Side-chain replacements in a minibinder against a Bacteroidota macro domain protein

Target, a macro domain-containing protein from Bacteroidota, possibly a single domain of it: MIQSESNSINRPIYTPEHIDSLQPNEVFVFGSNLEGHHGGGAARTALKLFGAIYGQGVGLQGQSYAIPTMQGGIETIQPYVEDFVQFAKKNQHLFFYVTRIGCGIAGFRDEEIAPLFANALSLNNVCLPKSFVDYLDRLNIHLKQ

Starting binder, a helical minibinder of 76 residues: MDLKEFLLEMSNKELIQKFEAIVSEAKEIEEGALRRLSYIEDPEEKKEVLKELEEVMEDAKEVIKIIVKIYKERNQ

Structure prediction before any mutation:
């Protein structure tokens, strides 16, 4: 019997649509409100499963990382995403699964959020949703011309 | 810090302010979610938004119940 060696070290190419467990160095990145209510969607998952802290709306908490998305337009989200990218660069021992932040009840389209993560595409320790990667790939094709 | 511990650290004034903010935010979230749902075509995306809305509304109701209980116990 031979086991594929990929089974022991594989991570998905894109953030899975449903994450119910994490390896010890993995971090669940979710969209939050700044007051840290964590009442629904990915925030509720982070609170129940991954150590998110009620009352904390930003940054690393347990095996989760909060990016506020409920405070206004894209311009209010951008600096928090920039902070996340810098955090990921400085913490190469952690692996981040970015969810479709802002694309639920916050009301943003994937095409509005995905550009904020363009600088994360080159990071080896950040996984992005398929919809974000697909959109960023389409942008690169058009911009080459 | 869990929800009950978080709320117990608030003063009565802070609890009233939190109650009012939660009610206001819940109304705004429900209205926004219903507008978003009206233009979503993908049934799976619609289900996801509805589930998130239901979860947020249930959470708001639970927080309000705890606030009212704490406030009543303090003002006996």
């Amino acid at each position: 019997m031979i086991q594929s060696e990929s089974n022991s070290i594989n991570r998905p190419i894109y953030t899975p649509e449903h994450i119910d467990s994490l390896q010890p160095n993995e971090v669940f990145v979710f969209g939050s409100n700044l007051e840290g209510h964590h009442g629904g969607g990915a925030a509720r998952t982070a609170l129940k499963l991954f150590g998110a802290i009620y009352g904390q709306g930003v940054g690393l908490q347990g095996q989760s990382y909060a990016i506020p998305t409920m405070q206004g337009g894209i311009e209010t989200i951008q600096p928090y995403v920039e902070d996340f990218v810098q955090f990921a660069k400085k913490n190469q021992h952690l692996f981040f699964y970015v969810t479709r932040i802002g694309c639920g009840i916050a009301g943003f389209r994937d095409e509005e959020i995905a550009p904020l993560f363009a600088n994360a595409l080159s990071l080896n320790n950040v996984c992005l949703p398929k919809s974000f990667v697909d959109y960023l790939d389409r942008l690169n094709i058009h911009l080459k011309q | 810090m869990d929800l009950k511990e978080f709320l117990l650290e608030m003063s009565n004034k802070e609890l009233i302010q939190k109650f009012e903010a939660i009610v206001s935010e819940a109304k705004e979230i429900e209205e926004g979610a219903l507008r978003r749902l009206s233009y979503i075509e993908d049934p799976e995306e619609k289900k996801e938004v509805l589930k998130e809305l239901e979860e947020v509304m249930e959470d708001a109701k639970e927080v309000i119940k705890i606030i009212v209980k704490i406030y009543k116990e303090r003002n006996q």

The site on the target is mostly loops. One stretch runs from Asn33 through His37 to Gly39, Gly40 and Gly41, followed by Arg44 in a helix. Another runs from Arg100 through Ile105 and Gly107 to Arg109, followed by Asp110, also helical. Tyr54 and Met70 offer further surface for packing.

The starting binder sets Leu3 and Phe6 of helix 1 against target Tyr54. From helix 2, Lys18 reaches target Glu35 and His37, Ile29 meets Met70 and Ile105, and Arg36 meets Gly107. Helix 3 lays Glu52, Glu55, Val56 and Asp59 along the target's glycines and Ile105, while its Glu48 pairs with target Arg100.

All structures and binding outcomes here are computational estimates, and none has been measured. Each candidate is made from the best design so far, called the template, and is compared with it.

Following Glu55 to Met and Val56 to Leu in helix 3, the binder is predicted to bind much more weakly. In the template, Glu55 hydrogen-bonds to the backbone of target Gly41 and lies against Gly40 and Arg44, while Val56 rests on target Ile105. Methionine lacks the carboxylate and leucine needs more room, so either could be responsible. The candidate has no reliable placement on the target, and both replacements are dropped.

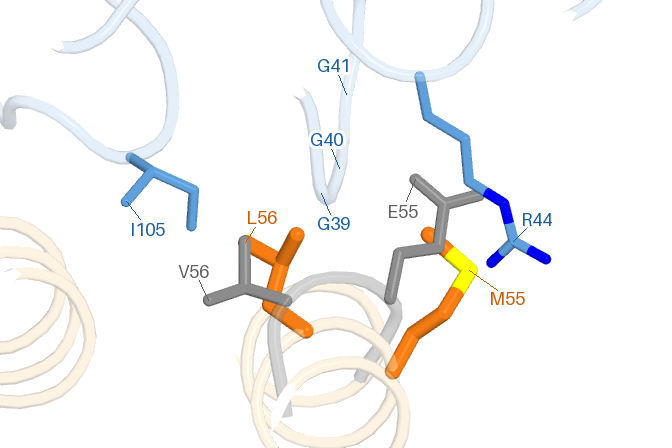
Binder Glu55 to Met and Val56 to Leu near target Gly40, Gly41, Arg44 and Ile105, with old side chains gray, new ones orange and target residues blue. The close-ups each come from a single predicted structure, whose polar contacts are dashed; only those that persist from model to model count as bonds in the text.

The binder with Val49 to Ala and Glu52 to Asp should bind less avidly than the template. Val49, in helix 3, only grazes target Gly104 and Ile105. Glu52 does more, packing against target Gly40, Gly41 and Ile105 and hydrogen-bonding to the Ile105 backbone. Aspartate is one carbon shorter and may not reach, though the docking is too uncertain to show this.

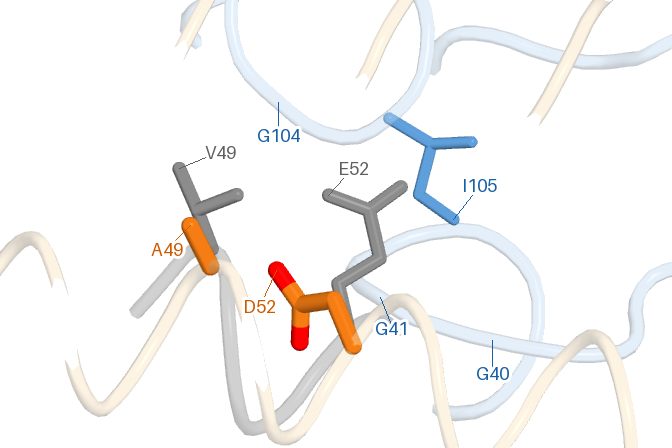
Binder Val49 to Ala and Glu52 to Asp near target Gly40, Gly41, Gly104 and Ile105.

The variant with Leu53 to Met and Glu55 to Pro is computed to be a far weaker binder. Leu53 has only marginal contact with target Ile105. Proline gives up the hydrogen bond from Glu55 to target Gly41, and its ring tends to distort a helix. That makes it the likelier cause, but it is not tested alone and no dependable complex emerges.

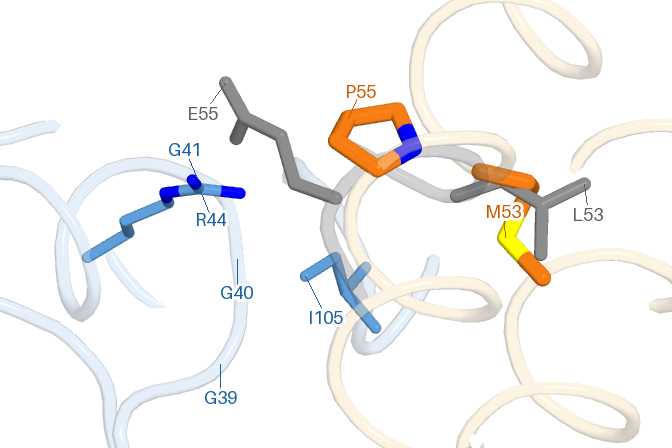
Binder Leu53 to Met and Glu55 to Pro near target Gly40, Gly41, Arg44 and Ile105.

The candidate with Met1 to Val and Glu55 to Asp is a drop, with worse predicted binding. Met1, at the binder's tip, just brushes target Ile53 and Tyr54. Aspartate retains the charge of Glu55, so reach may matter as well as charge beside the target's glycines. Again the binding mode is unresolved.

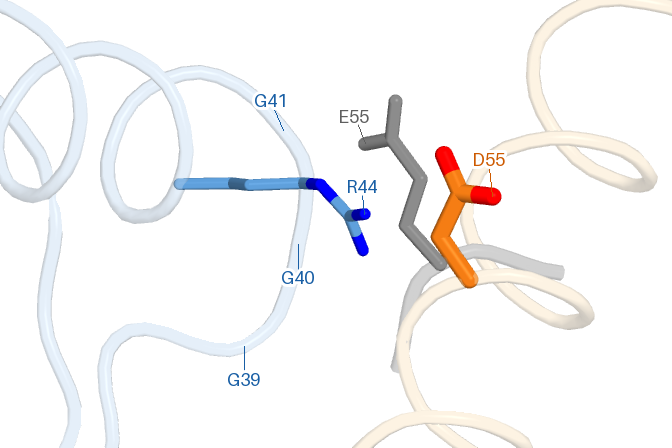
Binder Glu55 to Asp near target Gly39, Gly40, Gly41 and Arg44.

Model output for Met1 to Tyr and Glu52 to Phe: severely impaired binding. The first replacement is peripheral. The second puts a bulky ring, unable to form the same hydrogen bond, where glutamate fits between target Gly41 and Ile105. Crowding and the lost bond are plausible causes, although there is no trustworthy structure to check. The starting binder remains the template.

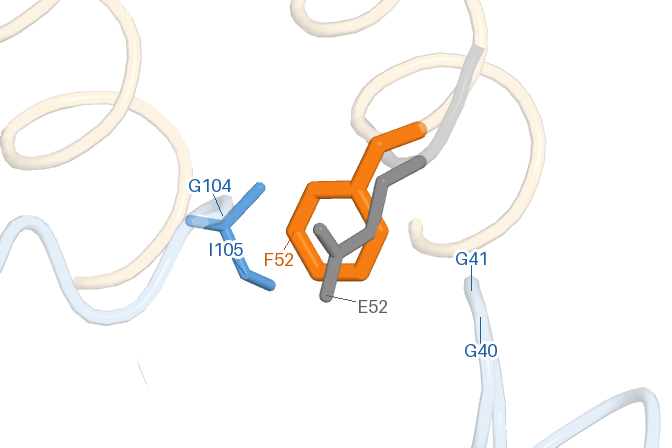
Binder Glu52 to Phe, laid onto the earlier design's pose, near target Gly40, Gly41, Gly104 and Ile105.

Following Phe6 to Ile, the binder is expected to bind about as strongly as before. Phenylalanine covers target Tyr54 and Gly55. Isoleucine keeps only Tyr54, and elsewhere binder Ala33 gains contact with target Ile105. An aliphatic side chain seems adequate here, but it brings no advantage and Phe6 stays.

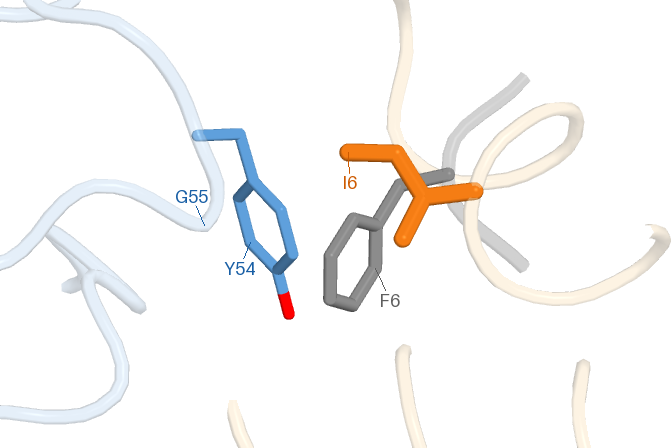
Binder Phe6 to Ile beside target Tyr54 and Gly55.

The binder with Leu3 to Ala should bind more avidly than the template. Alanine still packs against target Tyr54, so the larger leucine appears unnecessary. Farther away, binder Glu45 gains a salt bridge to target Arg100, binder Arg36 comes near that same positive charge, and Glu52 loses contact with target Gly40. The smaller side chain may let the binder settle a little differently. This candidate becomes the template.

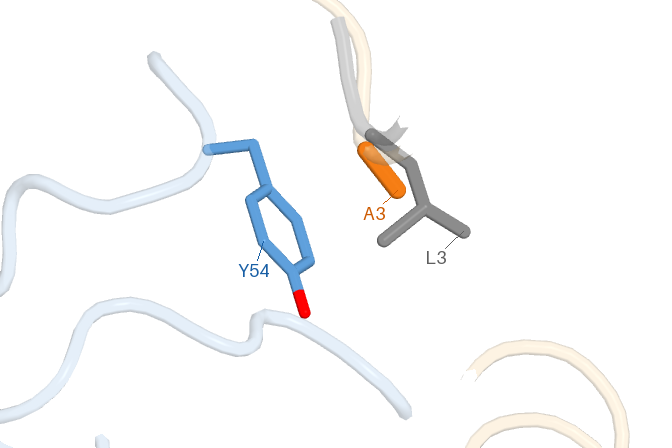
Binder Leu3 to Ala beside target Tyr54.

The Phe6 to Gln variant is predicted to be a weaker binder than the new template. Glutamine stays against target Tyr54 and adds a hydrogen bond to its backbone, but loses Gly55. Since isoleucine also loses Gly55 at no apparent cost, the likelier problem is a polar amide in a spot that suits nonpolar packing.

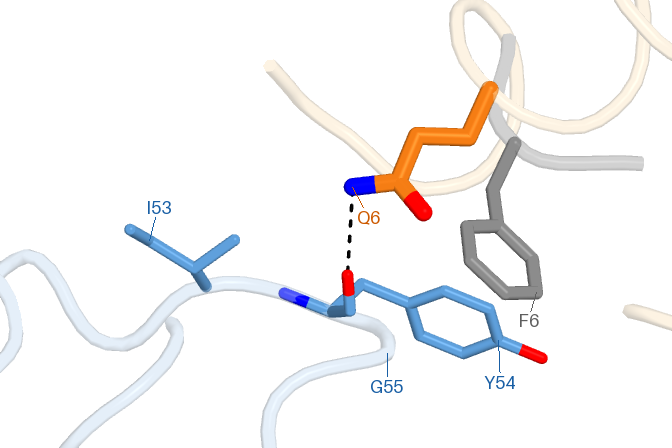
Binder Phe6 to Gln beside target Ile53, Tyr54 and Gly55.

The candidate with Phe6 to Tyr and Glu52 to Gln is another drop, computed to bind worse. Tyrosine keeps target Tyr54 and Gly55, and glutamine keeps target Gly41, Ile105 and the backbone hydrogen bond. The contacts therefore do not explain the result. Either the added hydroxyl or the missing negative charge could matter.

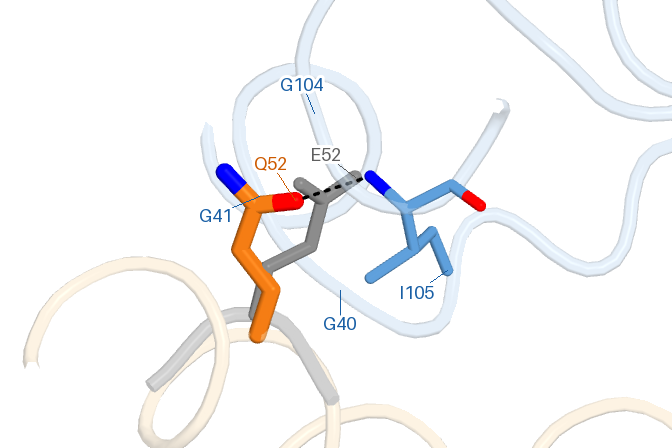
Binder Glu52 to Gln near target Gly40, Gly41, Gly104 and Ile105.

Model output for Glu25 to Asp and Glu52 to Asp: impaired binding. Glu25, in helix 2, skims target Asn33 and His37, and aspartate makes no lasting contact there. Asp52 holds on to target Gly41 but loses both the packing and the hydrogen bond with Ile105. This supports the idea that position 52 needs glutamate's length, and the template is unchanged.

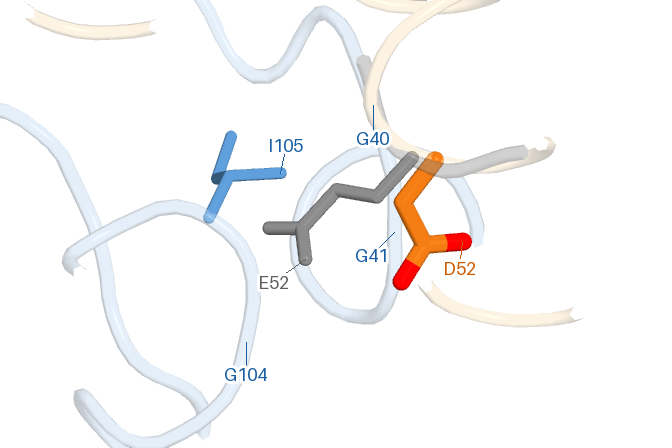
Binder Glu52 to Asp near target Gly40, Gly41, Gly104 and Ile105.

Following Asp42 to Ser and Asp59 to Gly, predicted binding is weaker. Position 42, in a binder loop, has no persistent target contact with either residue. Asp59 rests on target Gly39, and glycine gives up that contact and may also loosen helix 3. New hydrogen bonds from binder Ala33 and Arg35 to the backbones of target Ile105 and Ala106 apparently do not compensate.

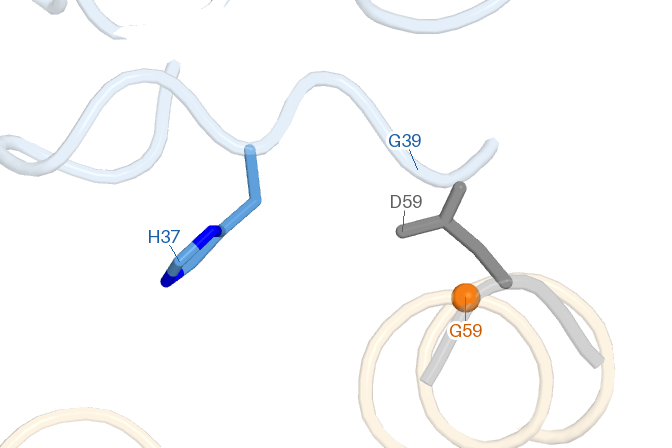
Binder Asp59 to Gly near target His37 and Gly39.

The binder with Tyr39 to Trp and Glu52 to Ala should bind less avidly than the template. Position 39, in helix 2, only grazes target Arg109 with either ring. Ala52 loses the hydrogen bond to target Ile105 and keeps just faint contact with Gly40, Gly41 and Ile105. The larger change in contacts points to position 52, though the two replacements are not separated.

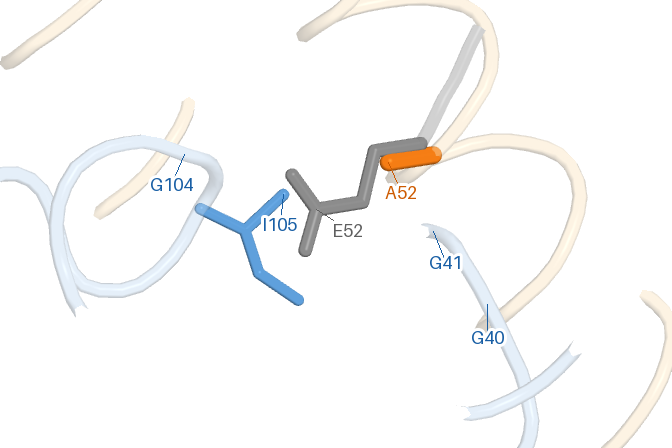
Binder Glu52 to Ala near target Gly40, Gly41, Gly104 and Ile105.

The variant with Glu25 to Met and Glu52 to Asp is modelled as a weaker binder. Methionine packs more fully against target Asn33 and His37. Binder Ala33 also gains a backbone hydrogen bond to target Ile105, and Val56 gains contact with target Gly40. However, Asp52 again loses Ile105, which may outweigh these additions. Neither replacement is carried forward.

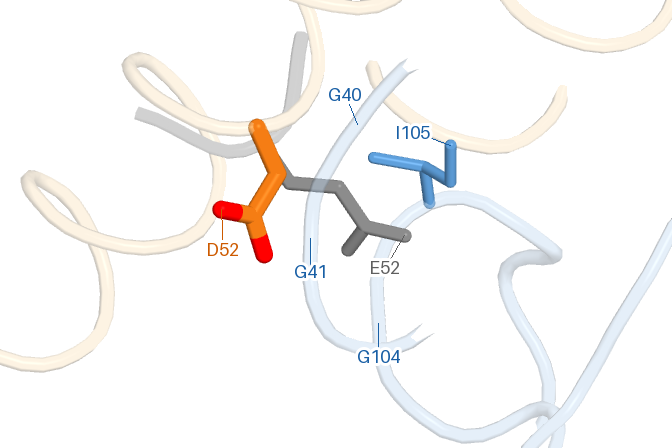
Binder Glu52 to Asp near target Gly40, Gly41, Gly104 and Ile105.

The Tyr39 to His candidate shows no real gain or loss in predicted binding. Tyrosine's slight contact with target Arg109 is no longer maintained with histidine, which suggests that it contributes little in this template. Tyr39 stays.

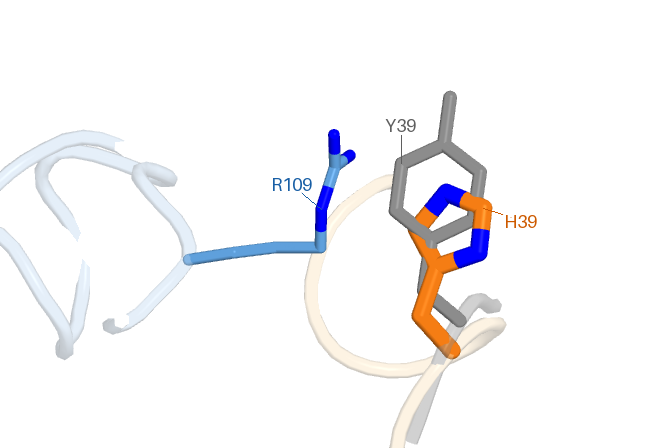
Binder Tyr39 to His beside target Arg109.

Model output for Glu25 to Asn and Ile29 to Ala: improved binding. The neutral asparagine packs against target Asn33 and His37, which glutamate only skims. Alanine, one turn along helix 2, retains just a trace of isoleucine's contact with target Met70 and Ile105. Elsewhere, binder Ala21 meets target Glu35, and Ala33 and Arg35 hydrogen-bond to the backbones of target Ile105 and Ala106. Less bulk may let helix 2 sit closer, but neither replacement can be credited alone. Both join Ala3 in the template.

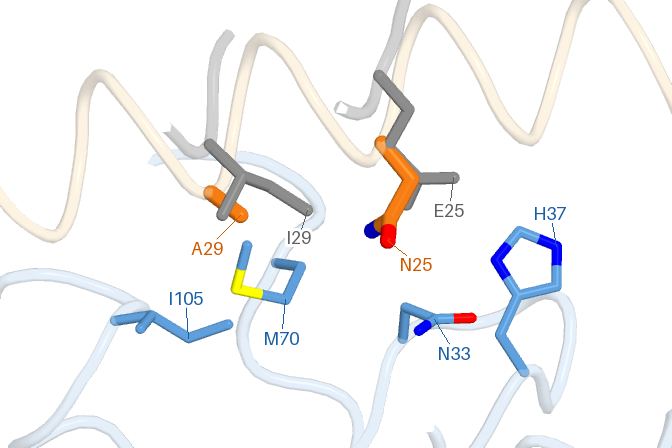
Binder Glu25 to Asn and Ile29 to Ala near target Asn33, His37, Met70 and Ile105.

Following Ile22 to His, expected binding is about as strong as before. Histidine preserves the packing of this helix 2 position on target His37 and adds a hydrogen bond to target Tyr54, while binder Ala21 loses target Glu35. The changes may offset each other, and Ile22 is retained.

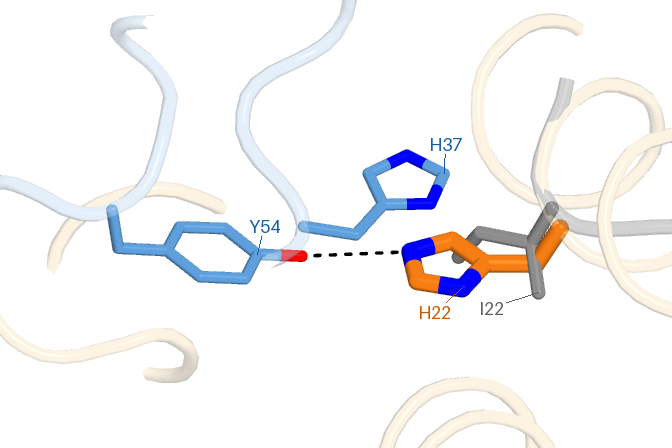
Binder Ile22 to His near target His37 and Tyr54.

The binder with Arg36 to Trp should bind far less avidly than the template. Despite lying near the like charge of target Arg100, Arg36 now forms a salt bridge with target Asp110, hydrogen-bonds to the Cys103 backbone and packs along Cys103 and Gly107. Tryptophan exchanges all of this for packing on target Gly104 and Ile105. Binder Leu53 gains contact with Ile105, but Ala33 and Val56 lose theirs, and Glu45 loses its salt bridge to target Arg100. As a lone replacement, this is good evidence that the loop prefers a long, positive hydrogen-bond donor to an aromatic ring. Arg36 stays.

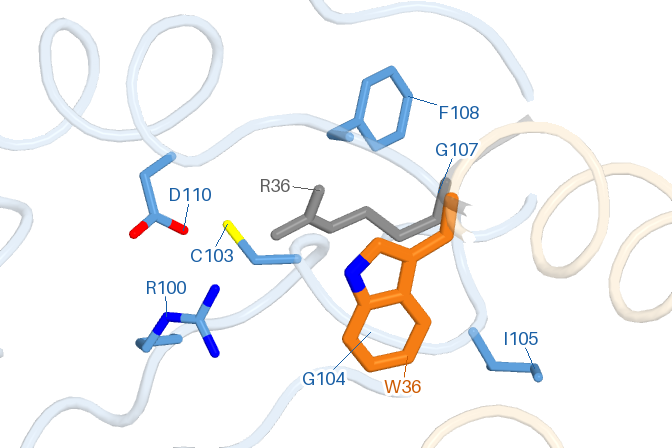
Binder Arg36 to Trp near target Arg100, Cys103, Gly104, Ile105, Gly107 and Asp110.

The variant with Lys18 to His and Tyr39 to His is predicted to be a stronger binder than the template. Position 18 trades a salt bridge with target Glu35 for a hydrogen bond and packing with target Tyr54. His39 lies against target Arg109, as tyrosine does in this template. Binder Ala21 loses target Glu35, and Ala33 and Val56 lose contacts with target Ile105. Because Tyr39 to His alone is neutral in an earlier template, His18 is the likelier contributor, perhaps because a ring against Tyr54 is worth more than a flexible ion pair. Both replacements are carried forward.

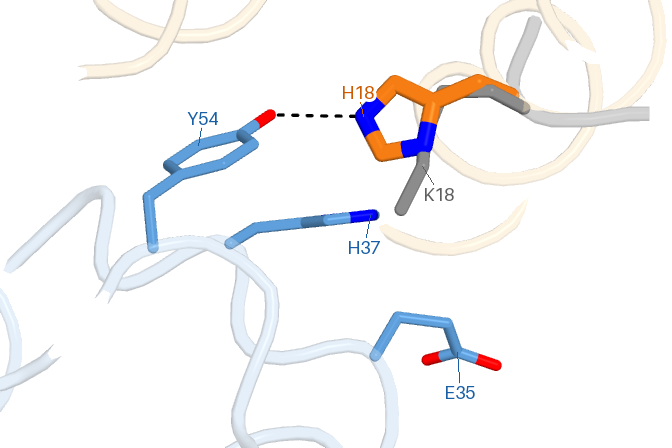
Binder Lys18 to His near target Glu35, His37 and Tyr54.

The candidate with Val56 to Tyr and Asp59 to Gly is a drop, with worse computed binding. Valine lightly touches target Gly39, Gly40 and Ile105, whereas tyrosine hydrogen-bonds to target Asn33 and packs on Met70 and Ile105. Gly59 again gives up target Gly39. Binder Ala33 and Glu52 gain contacts, but His18 loses its packing on target Tyr54 and Ala29 loses target Ile105. The large ring may shift helix 2, or the glycine may be the liability.

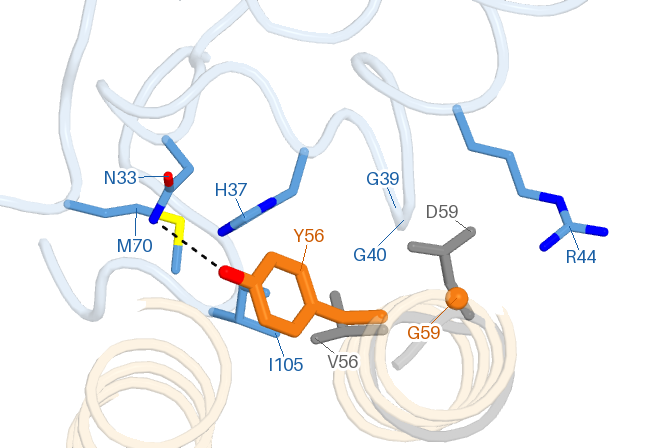
Binder Val56 to Tyr and Asp59 to Gly near target Asn33, Gly39, Gly40, Met70 and Ile105.

The best design overall carries Leu3 to Ala, Lys18 to His, Glu25 to Asn, Ile29 to Ala and Tyr39 to His. It is predicted to bind far better than the starting binder, and its interface is modelled with confidence.

Final binder: MDAKEFLLEMSNKELIQHFEAIVSNAKEAEEGALRRLSHIEDPEEKKEVLKELEEVMEDAKEVIKIIVKIYKERNQ

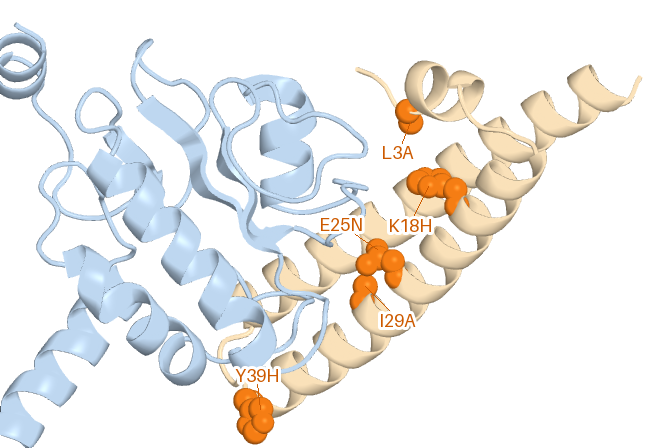
The whole final complex, with the target pale blue, the binder pale orange and side chains that differ from the start as orange spheres.

The predictions favor a binder that reaches the target's loop backbones with long, charged side chains. The clearest case is Arg36, which in the final design hydrogen-bonds to the backbones of target Cys103 and Phe108 and pairs with Asp110. Beside it, binder Arg35 bonds to the target Ala106 backbone and Glu45 pairs with target Arg100. Helix 3 is best left with Glu52 bonded to target Ile105, Glu55 bonded to Gly41 and Asp59 against Gly39. Every candidate altering one of these three acids is predicted to bind worse, though each also carries a second replacement.

Around target Tyr54, the predictions favor a small residue at binder position 3, a nonpolar one such as Phe or Ile at 6, and probably histidine at 18. In the middle of helix 2 they favor the pairing of Asn25, which ends up hydrogen-bonded to target Asn33, with a small Ala29 against target Ile105. Positions 22 and 39 appear more tolerant.

The predictions weigh against an aromatic ring at position 36, glutamine at 6, shortened or uncharged replacements at 52 and 55, and proline or glycine in the contacting part of helix 3. An added contact alone is a poor guide, since several candidates gain hydrogen bonds and are still expected to bind more weakly.